# Side-chain choices in a minibinder against a DUF1330 protein

The target was a DUF1330 domain-containing protein from Pseudomonadota, and the sequence used may represent a single domain of it.

Target sequence: MSAYLIFVVHSAHDKALLQKYRDEAIPVVKSQGVKFFAGPVINAALENGPVDSSVVLEFPTVEDAQAWYKSPEYEPLKAMRQAAATSTTFIVESWPEGL

The binder was a 92-residue miniprotein with this starting sequence: SLRQQIAGHQNRVRALYGDYPDVQDSQRSVSRLLRRLQASGSDSAKTRRLIELLKEVLRALPIRLQRIPIFIPENKREVARLQRELAREQGQ

Backbone model:
């Protein structure tokens, strides 16, 4: 079973700060062994309007994803993203084996 | 399409309403972390870099809070404008 932490950036009001966020977040994510599963470029806008970008991070469990999101290492980066962009974040679990 | 543009603005309004309390929470949390780090007496390169990052974030967060109440009605006005345009295209 895996869990996916999904960020959807609806609009970026401070693009330079959002880029700084991405640059600072990459080494943090890598140092914790967290996998960049997908993103950030939107290759096709299909329904309900365009979004700026989306990132999917993969974790072993929902608990691991929650702990990462609440971690002291991510806290300042979370605030930087919130200062730069309007976004929605959430966690989903993988389908059970056999689907 | 006009329907897709309308939906995009509506999604932004919903997200902006949620952003305000979340940004306030982050401002408080980052302020506490900065104070703890400054009080720790650590002068490692890692700690100094984190302190500078937190200072930059604390400069940006009040600006974000000031902008959210402006962005909400801006997006709502675009919805209203686009809905009128859609009605005109449909022969209204």
């Amino acid at each position: 079973m895996s869990a996916y932490l999904i960020f959807v950036v609806h609009s970026a009001h401070d693009k330079a700060l959002l880029q700084k966020y991405r640059d600072e977040a990459i080494p943090v994510v890598k140092s914790q062994g967290v996998k960049f599963f997908a993103g950030p470029v939107i290759n096709a806008a299909l329904e309900n309007g365009p979004v700026d970008s989306s990132v999917v991070l993969e974790f072993p469990t929902v608990e691991d994803a929650q702990a990462w999101y609440k971690s002291p290492e991510y806290e300042p980066l979370k605030a930087m993203r919130q200062a730069a962009a309007t976004s929605t974040t959430f966690i989903v679990e993988s389908w059970p084996e056999g689907l | 399409s006009l329907r897709q543009q309308i939906a995009g603005h509506q999604n932004r309004v919903r997200a902006l309403y949620g952003d305000y309390p979340d940004v306030q929470d982050s401002q408080r949390s980052v302020s506490r972390l900065l104070r703890r780090l400054q009080a720790s007496g650590s002068d490692s390169a890692k700690t100094r870099r984190l302190i500078e990052l937190l200072k930059e974030v604390l400069r940006a967060l009040p600006i974000r809070l000031q902008r959210i109440p402006i962005f909400i009605p801006e997006n709502k006005r675009e919805v209203a404008r686009l809905q009128r345009e859609l009605a005109r295209e449909q022969g209204q």

The site comprised a helical surface of the target from Glu75 to Ala83, a second bearing Leu17, Lys20 and Glu24, and neighboring strands and loops that included His13, Asn48 and Thr86. The binder faced it with helices 1 and 2.

All structures and binding effects described here were computed, and none of the binders was made or assayed. Each variant was built from the best design so far, called the reference, and compared with it.

## 1. Leu54Ser

With Leu54Ser in helix 2, predicted affinity was higher. Leucine had rested against target Pro76, which serine only grazed. Elsewhere, binder Asp19 gained a hydrogen bond to target Thr86, and binder Val30 and Lys46 met target Glu75 and Glu73, respectively, while binder Leu53 left target Met80. The smaller side chain may have let the helices settle differently. The edit was kept.

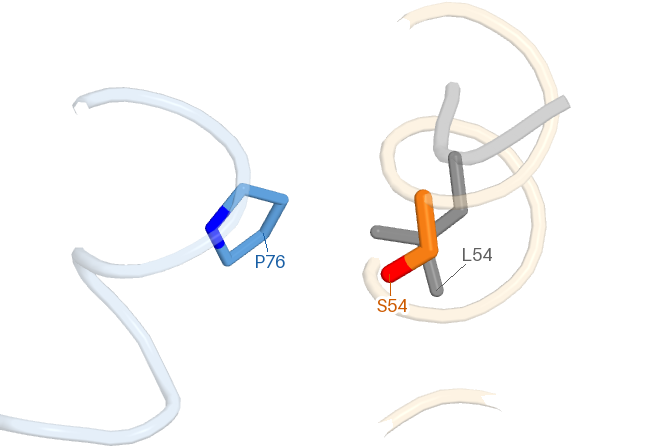
Leu54Ser beside target Pro76, with the old side chain in gray, the new one in orange and the target in blue. These views use one predicted model apiece and draw its polar contacts as dashes; the discussion ignores those that don't recur across predictions.

## 2. Arg64Ser

The Arg64Ser variant, altered in helix 2, was predicted to bind worse. Arginine had lain against target His13 and Ala83 and hydrogen-bonded to His13, Thr86 and the backbone of Gln82 and Ala85. Serine reached only Ala83, through packing and a backbone hydrogen bond, and was probably too short to span this patch. Arg64 stayed.

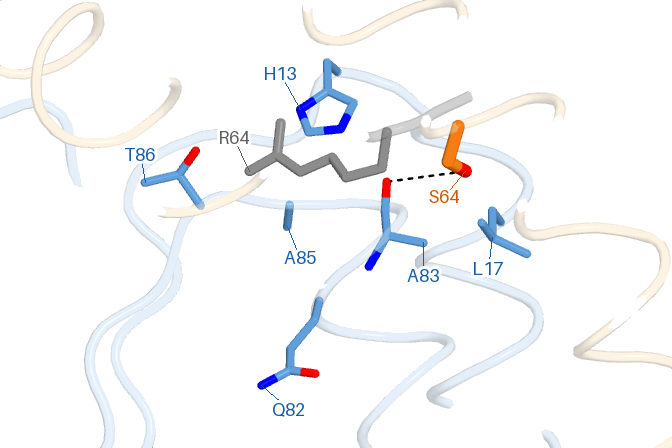
Arg64Ser with target His13, Leu17, Gln82, Ala83, Ala85 and Thr86.

## 3. Glu56Thr

Glu56Thr in helix 2 left predicted affinity about the same. Threonine preserved the packing against target Lys20 but, being uncharged, gave up the salt bridge. That ion pair apparently contributed little net benefit, as is common where water competes for the charges. The edit was not adopted.

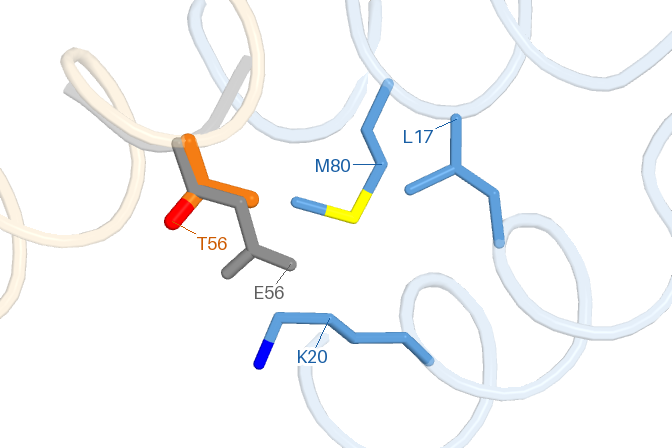
Glu56Thr near target Leu17, Lys20 and Met80.

## 4. Arg64Tyr

The calculation neither favored nor disfavored Arg64Tyr. Tyrosine made none of arginine's hydrogen bonds, but it lay against target His13, Gln82 and Ala83. Set beside the serine result, this suggested that broad coverage by a large side chain could stand in for the polar network. The reference kept arginine.

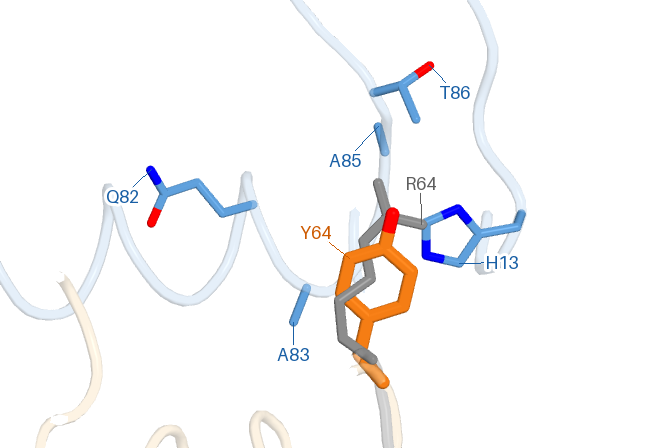
Arg64Tyr among target His13, Gln82, Ala83, Ala85 and Thr86.

## 5. Leu53Gln and Leu61Gly

When Leu53Gln and Leu61Gly were combined in helix 2, the modelled interface deteriorated sharply. Binder Leu53 had packed against target Glu24 and Pro76; glutamine held on to Pro76 and hydrogen-bonded to Glu24. Binder Leu61 had covered target Ala79 and Ala83, whereas glycine scarcely reached Ala83. Binder Glu56 also came close to the like charge of target Glu24.

Lost nonpolar packing, glycine's low helix propensity and charge repulsion could all have contributed, but the cost could not be assigned to either edit alone. Both were discarded.

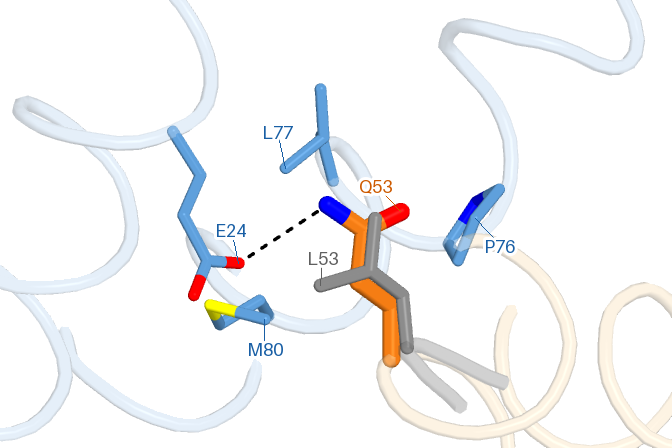
Leu53Gln with target Glu24, Pro76, Leu77 and Met80.

## 6. Phe71Tyr

Phe71Tyr in helix 2 was predicted to bind about as well as the reference. Either aromatic ring leaned on target His13, and the added hydroxyl found no hydrogen-bond partner on the target. Phenylalanine was retained.

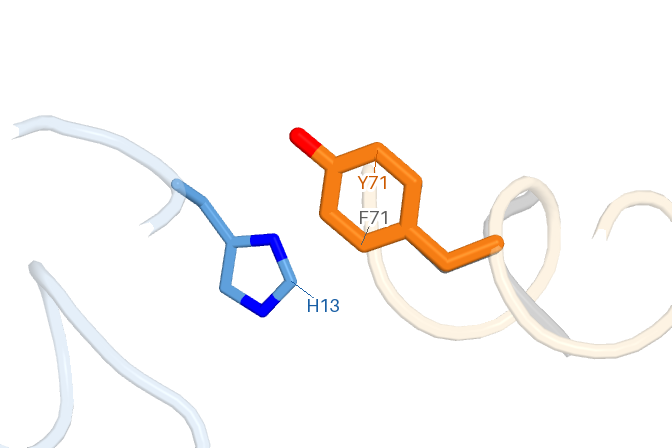
Phe71Tyr next to target His13.

## 7. Gln4Thr

After Gln4Thr in helix 1, computed affinity was essentially unchanged. In the reference, glutamine only brushed target Gly49, and threonine made similarly faint contact with Gly49 and Pro50, so little seemed to be at stake. The edit was set aside.

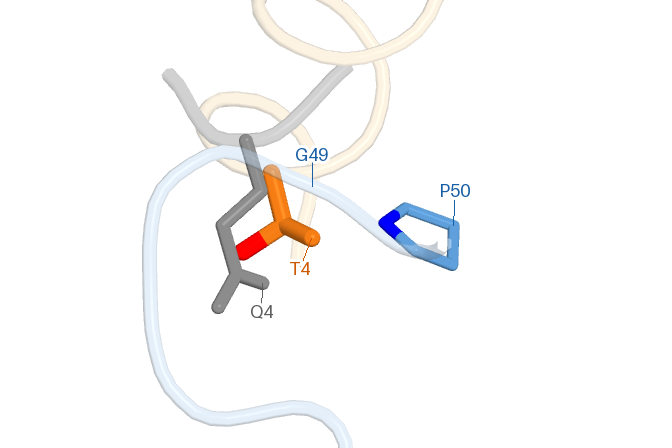
Gln4Thr beside target Gly49 and Pro50.

## 8. Leu50Phe

The helix 2 variant Leu50Phe was expected to be a weaker binder. Both side chains packed against target Glu73, but binder Lys46 lost its own packing there, and binder Asp19 lost its hydrogen bond and packing with target Thr86. The bulkier ring may have shifted the binder enough to disturb other contacts. Leu50 remained.

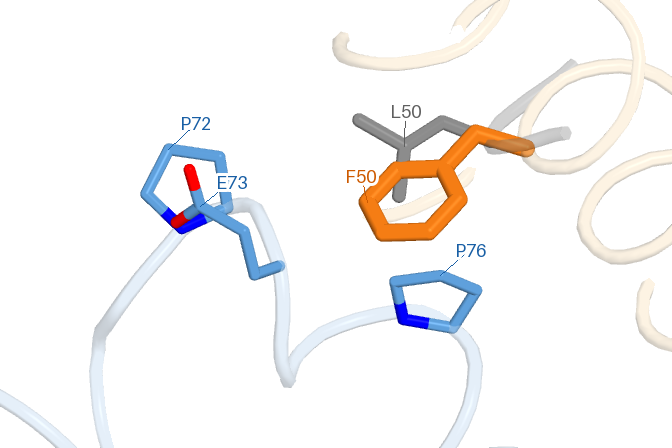
Leu50Phe with target Pro72, Glu73 and Pro76.

## 9. Arg64Pro

Predicted affinity was far lower with Arg64Pro. Arginine had bridged target His13 and the stretch from Gln82 to Thr86, but the proline variant could not be placed reliably on the target, so its contacts were unknown. Proline lacks the amide hydrogen needed within a helix and plausibly distorted helix 2, besides removing a long side chain. The edit was rejected.

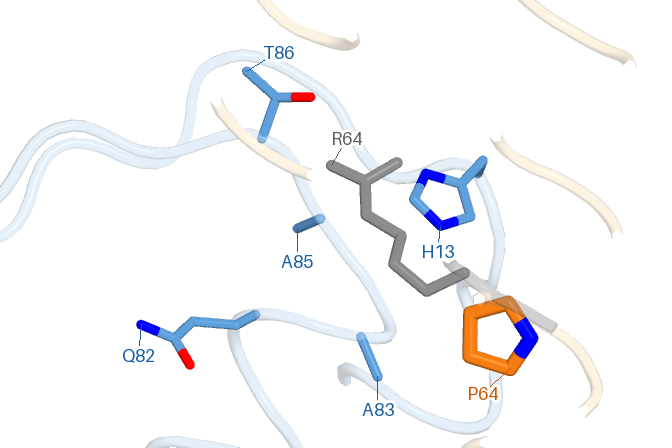
Arg64Pro with target His13, Gln82, Ala83, Ala85 and Thr86.

## 10. Ser26Gln

Ser26Gln in helix 1 was disfavored by the calculation. Serine had sat against target Ala79 and hydrogen-bonded to Gln82. Glutamine spread over target Lys78, Ala79 and Gln82 without forming that bond, which suggested that a short, well-placed polar group suited this spot better than extra bulk. Serine stayed.

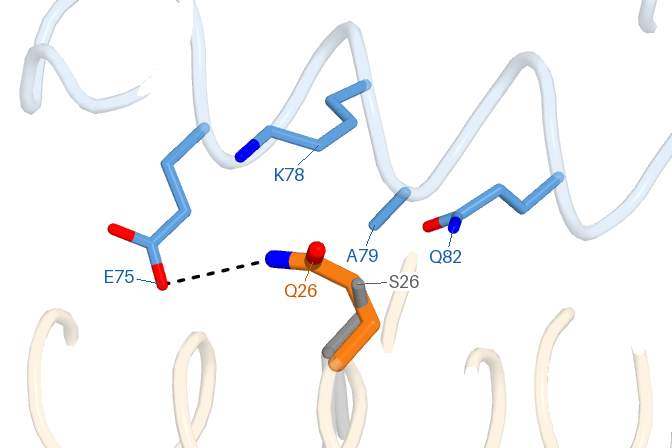
Ser26Gln facing target Glu75, Lys78, Ala79 and Gln82.

## 11. Arg67Gln

The modelled interface improved with Arg67Gln in helix 2. Arginine had no persistent partner on the target, whereas glutamine hydrogen-bonded to His13. Its shorter amide side chain, able to donate or accept, was probably a better match for the imidazole. Although binder Leu50 lost its packing against target Glu73, this variant became the reference.

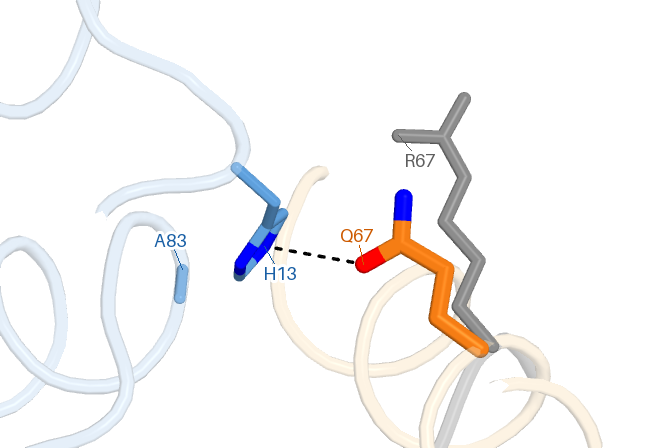
Arg67Gln near target His13 and Ala83.

## 12. Val30Thr

Val30Thr in helix 1 made no clear difference to predicted binding. Valine had packed against target Glu75, while the similarly shaped but more polar threonine only skimmed Glu75, Pro76 and Ala79. Binder Leu50 regained target Glu73, perhaps offsetting the loss. Valine was kept.

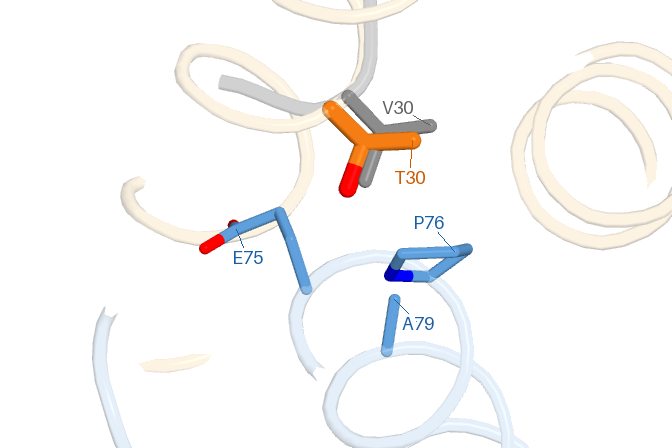
Val30Thr with target Glu75, Pro76 and Ala79.

## 13. Lys46Arg

With Lys46Arg in helix 2, expected affinity stayed about level. Lysine had both packed against target Glu73 and formed a salt bridge with it. Arginine kept the bridge alone, and binder Leu50 picked up target Pro72. Either positive side chain appeared adequate, and the reference was unchanged.

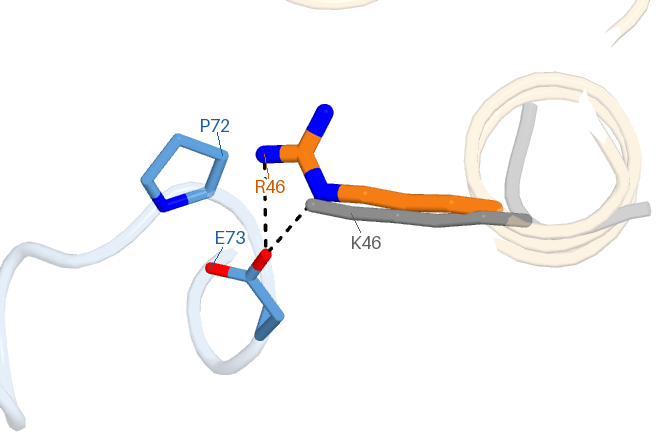
Lys46Arg beside target Pro72 and Glu73.

## 14. Asp22Asn

The helix 1 edit Asp22Asn was roughly neutral in the calculation. Acid and amide alike made only marginal contact with target Gln82, so the charge seemed unimportant here. Binder Leu50 again met target Glu73, without evident benefit. The edit was not carried forward.

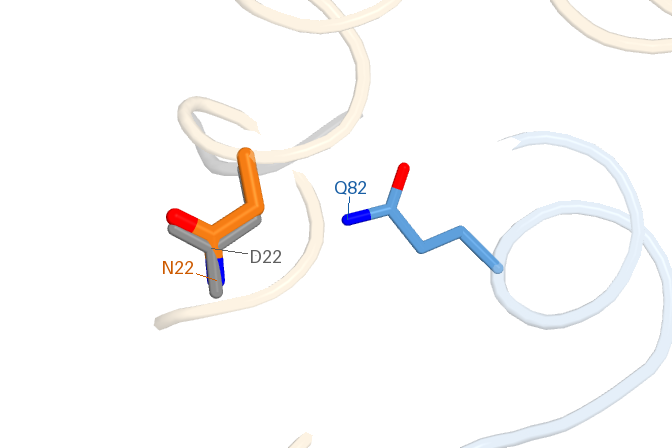
Asp22Asn near target Gln82.

## 15. Leu50Val

Leu50Val gave much the same predicted affinity as the reference. Leucine now only grazed target Pro72, Glu73 and Pro76, whereas valine packed against Glu73 and Pro76, and binder Leu53 reached target Leu77. However, binder Ala7 and Asn11 lost target Asn48, and binder Arg12 lost target Ser11. Gains on one helix may have cancelled losses on the other. Leucine stayed.

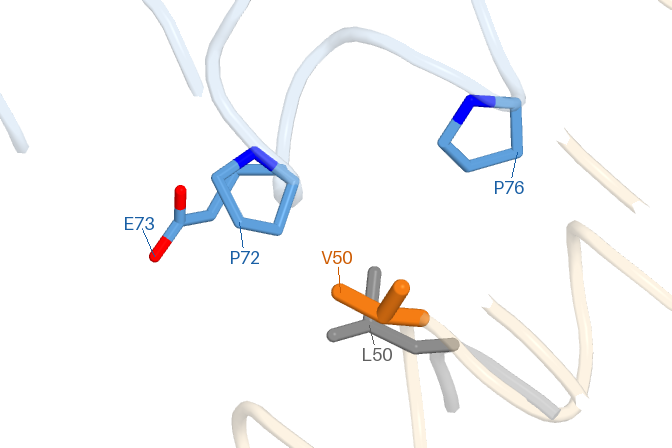
Leu50Val with target Pro72, Glu73 and Pro76.

## 16. Ala60Leu

The Ala60Leu variant, altered in helix 2, was expected to be a stronger binder. Alanine had hardly reached target Leu17 and Ala83; leucine packed against Leu17, and binder Arg64 added packing with target Gln82. Burying nonpolar surface probably outweighed the packing that binder Ser26, Leu53 and Glu56 lost with target Ala79, Glu24 and Lys20, respectively. The edit was carried forward.

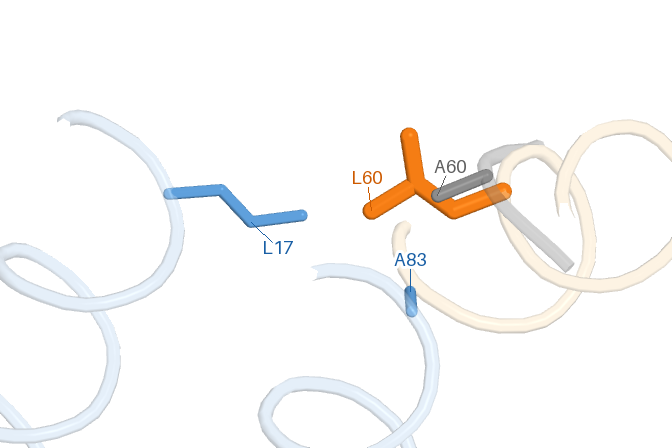
Ala60Leu with target Leu17 and Ala83.

## 17. Arg12Ile and Arg14Val

Together, Arg12Ile and Arg14Val in helix 1 were favored by the calculation. Binder Arg12 had rested on target Ser11, whereas isoleucine lay against His10 and Pro50. Position 14 had no lasting target contact before or after. Binder Asn11 exchanged its hydrogen bond to the backbone of target Asn48 for bonds to that residue's side chain and the Gly49 backbone, and binder Ala7 lost its packing there.

The new nonpolar contact offered a plausible explanation, but neither edit was tested alone. Both were kept.

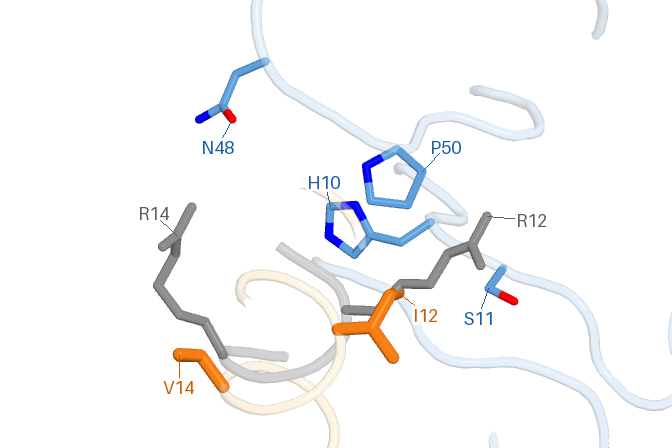
Arg12Ile and Arg14Val with target His10, Ser11, Asn48 and Pro50.

## The resulting design

Variant 17 was the best overall, carrying Arg12Ile, Arg14Val, Leu54Ser, Ala60Leu and Arg67Gln. It was predicted to bind far better than the starting design, and its interface was modelled with confidence.

Final sequence: SLRQQIAGHQNIVVALYGDYPDVQDSQRSVSRLLRRLQASGSDSAKTRRLIELSKEVLRLLPIRLQQIPIFIPENKREVARLQRELAREQGQ

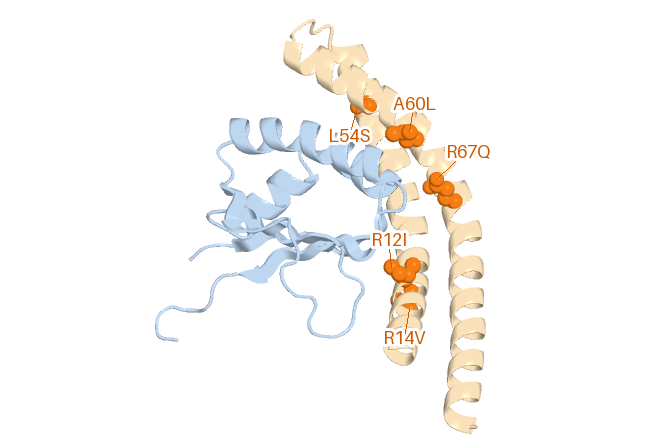
The final complex, with the target in pale blue, the binder in pale orange and side chains that differ from the start as orange spheres.

## What this target wants from a binder

The predictions favored a nonpolar face on binder helix 2, with Leu53, Val57 and Leu61 over target Pro76, Ala79 and Met80, leucine at 60 reaching target Leu17, and a small serine at 54. Around target His13, they favored a large residue at binder position 64 (arginine or tyrosine) and glutamine at 67, and accepted either aromatic tried at 71. Lysine or arginine at 46 paired with target Glu73.

On helix 1, the preferred design placed binder Asn11, Asp19 and Ser26 in hydrogen bonds with target Asn48, Thr86 and Gln82, respectively. Isoleucine at 12 and valine at 14 were favored as a pair, though only the former contacted the target steadily.

The calculations argued against serine and especially proline at binder position 64, the bulkier glutamine at 26 or phenylalanine at 50, and the combination of glutamine at 53 with glycine at 61.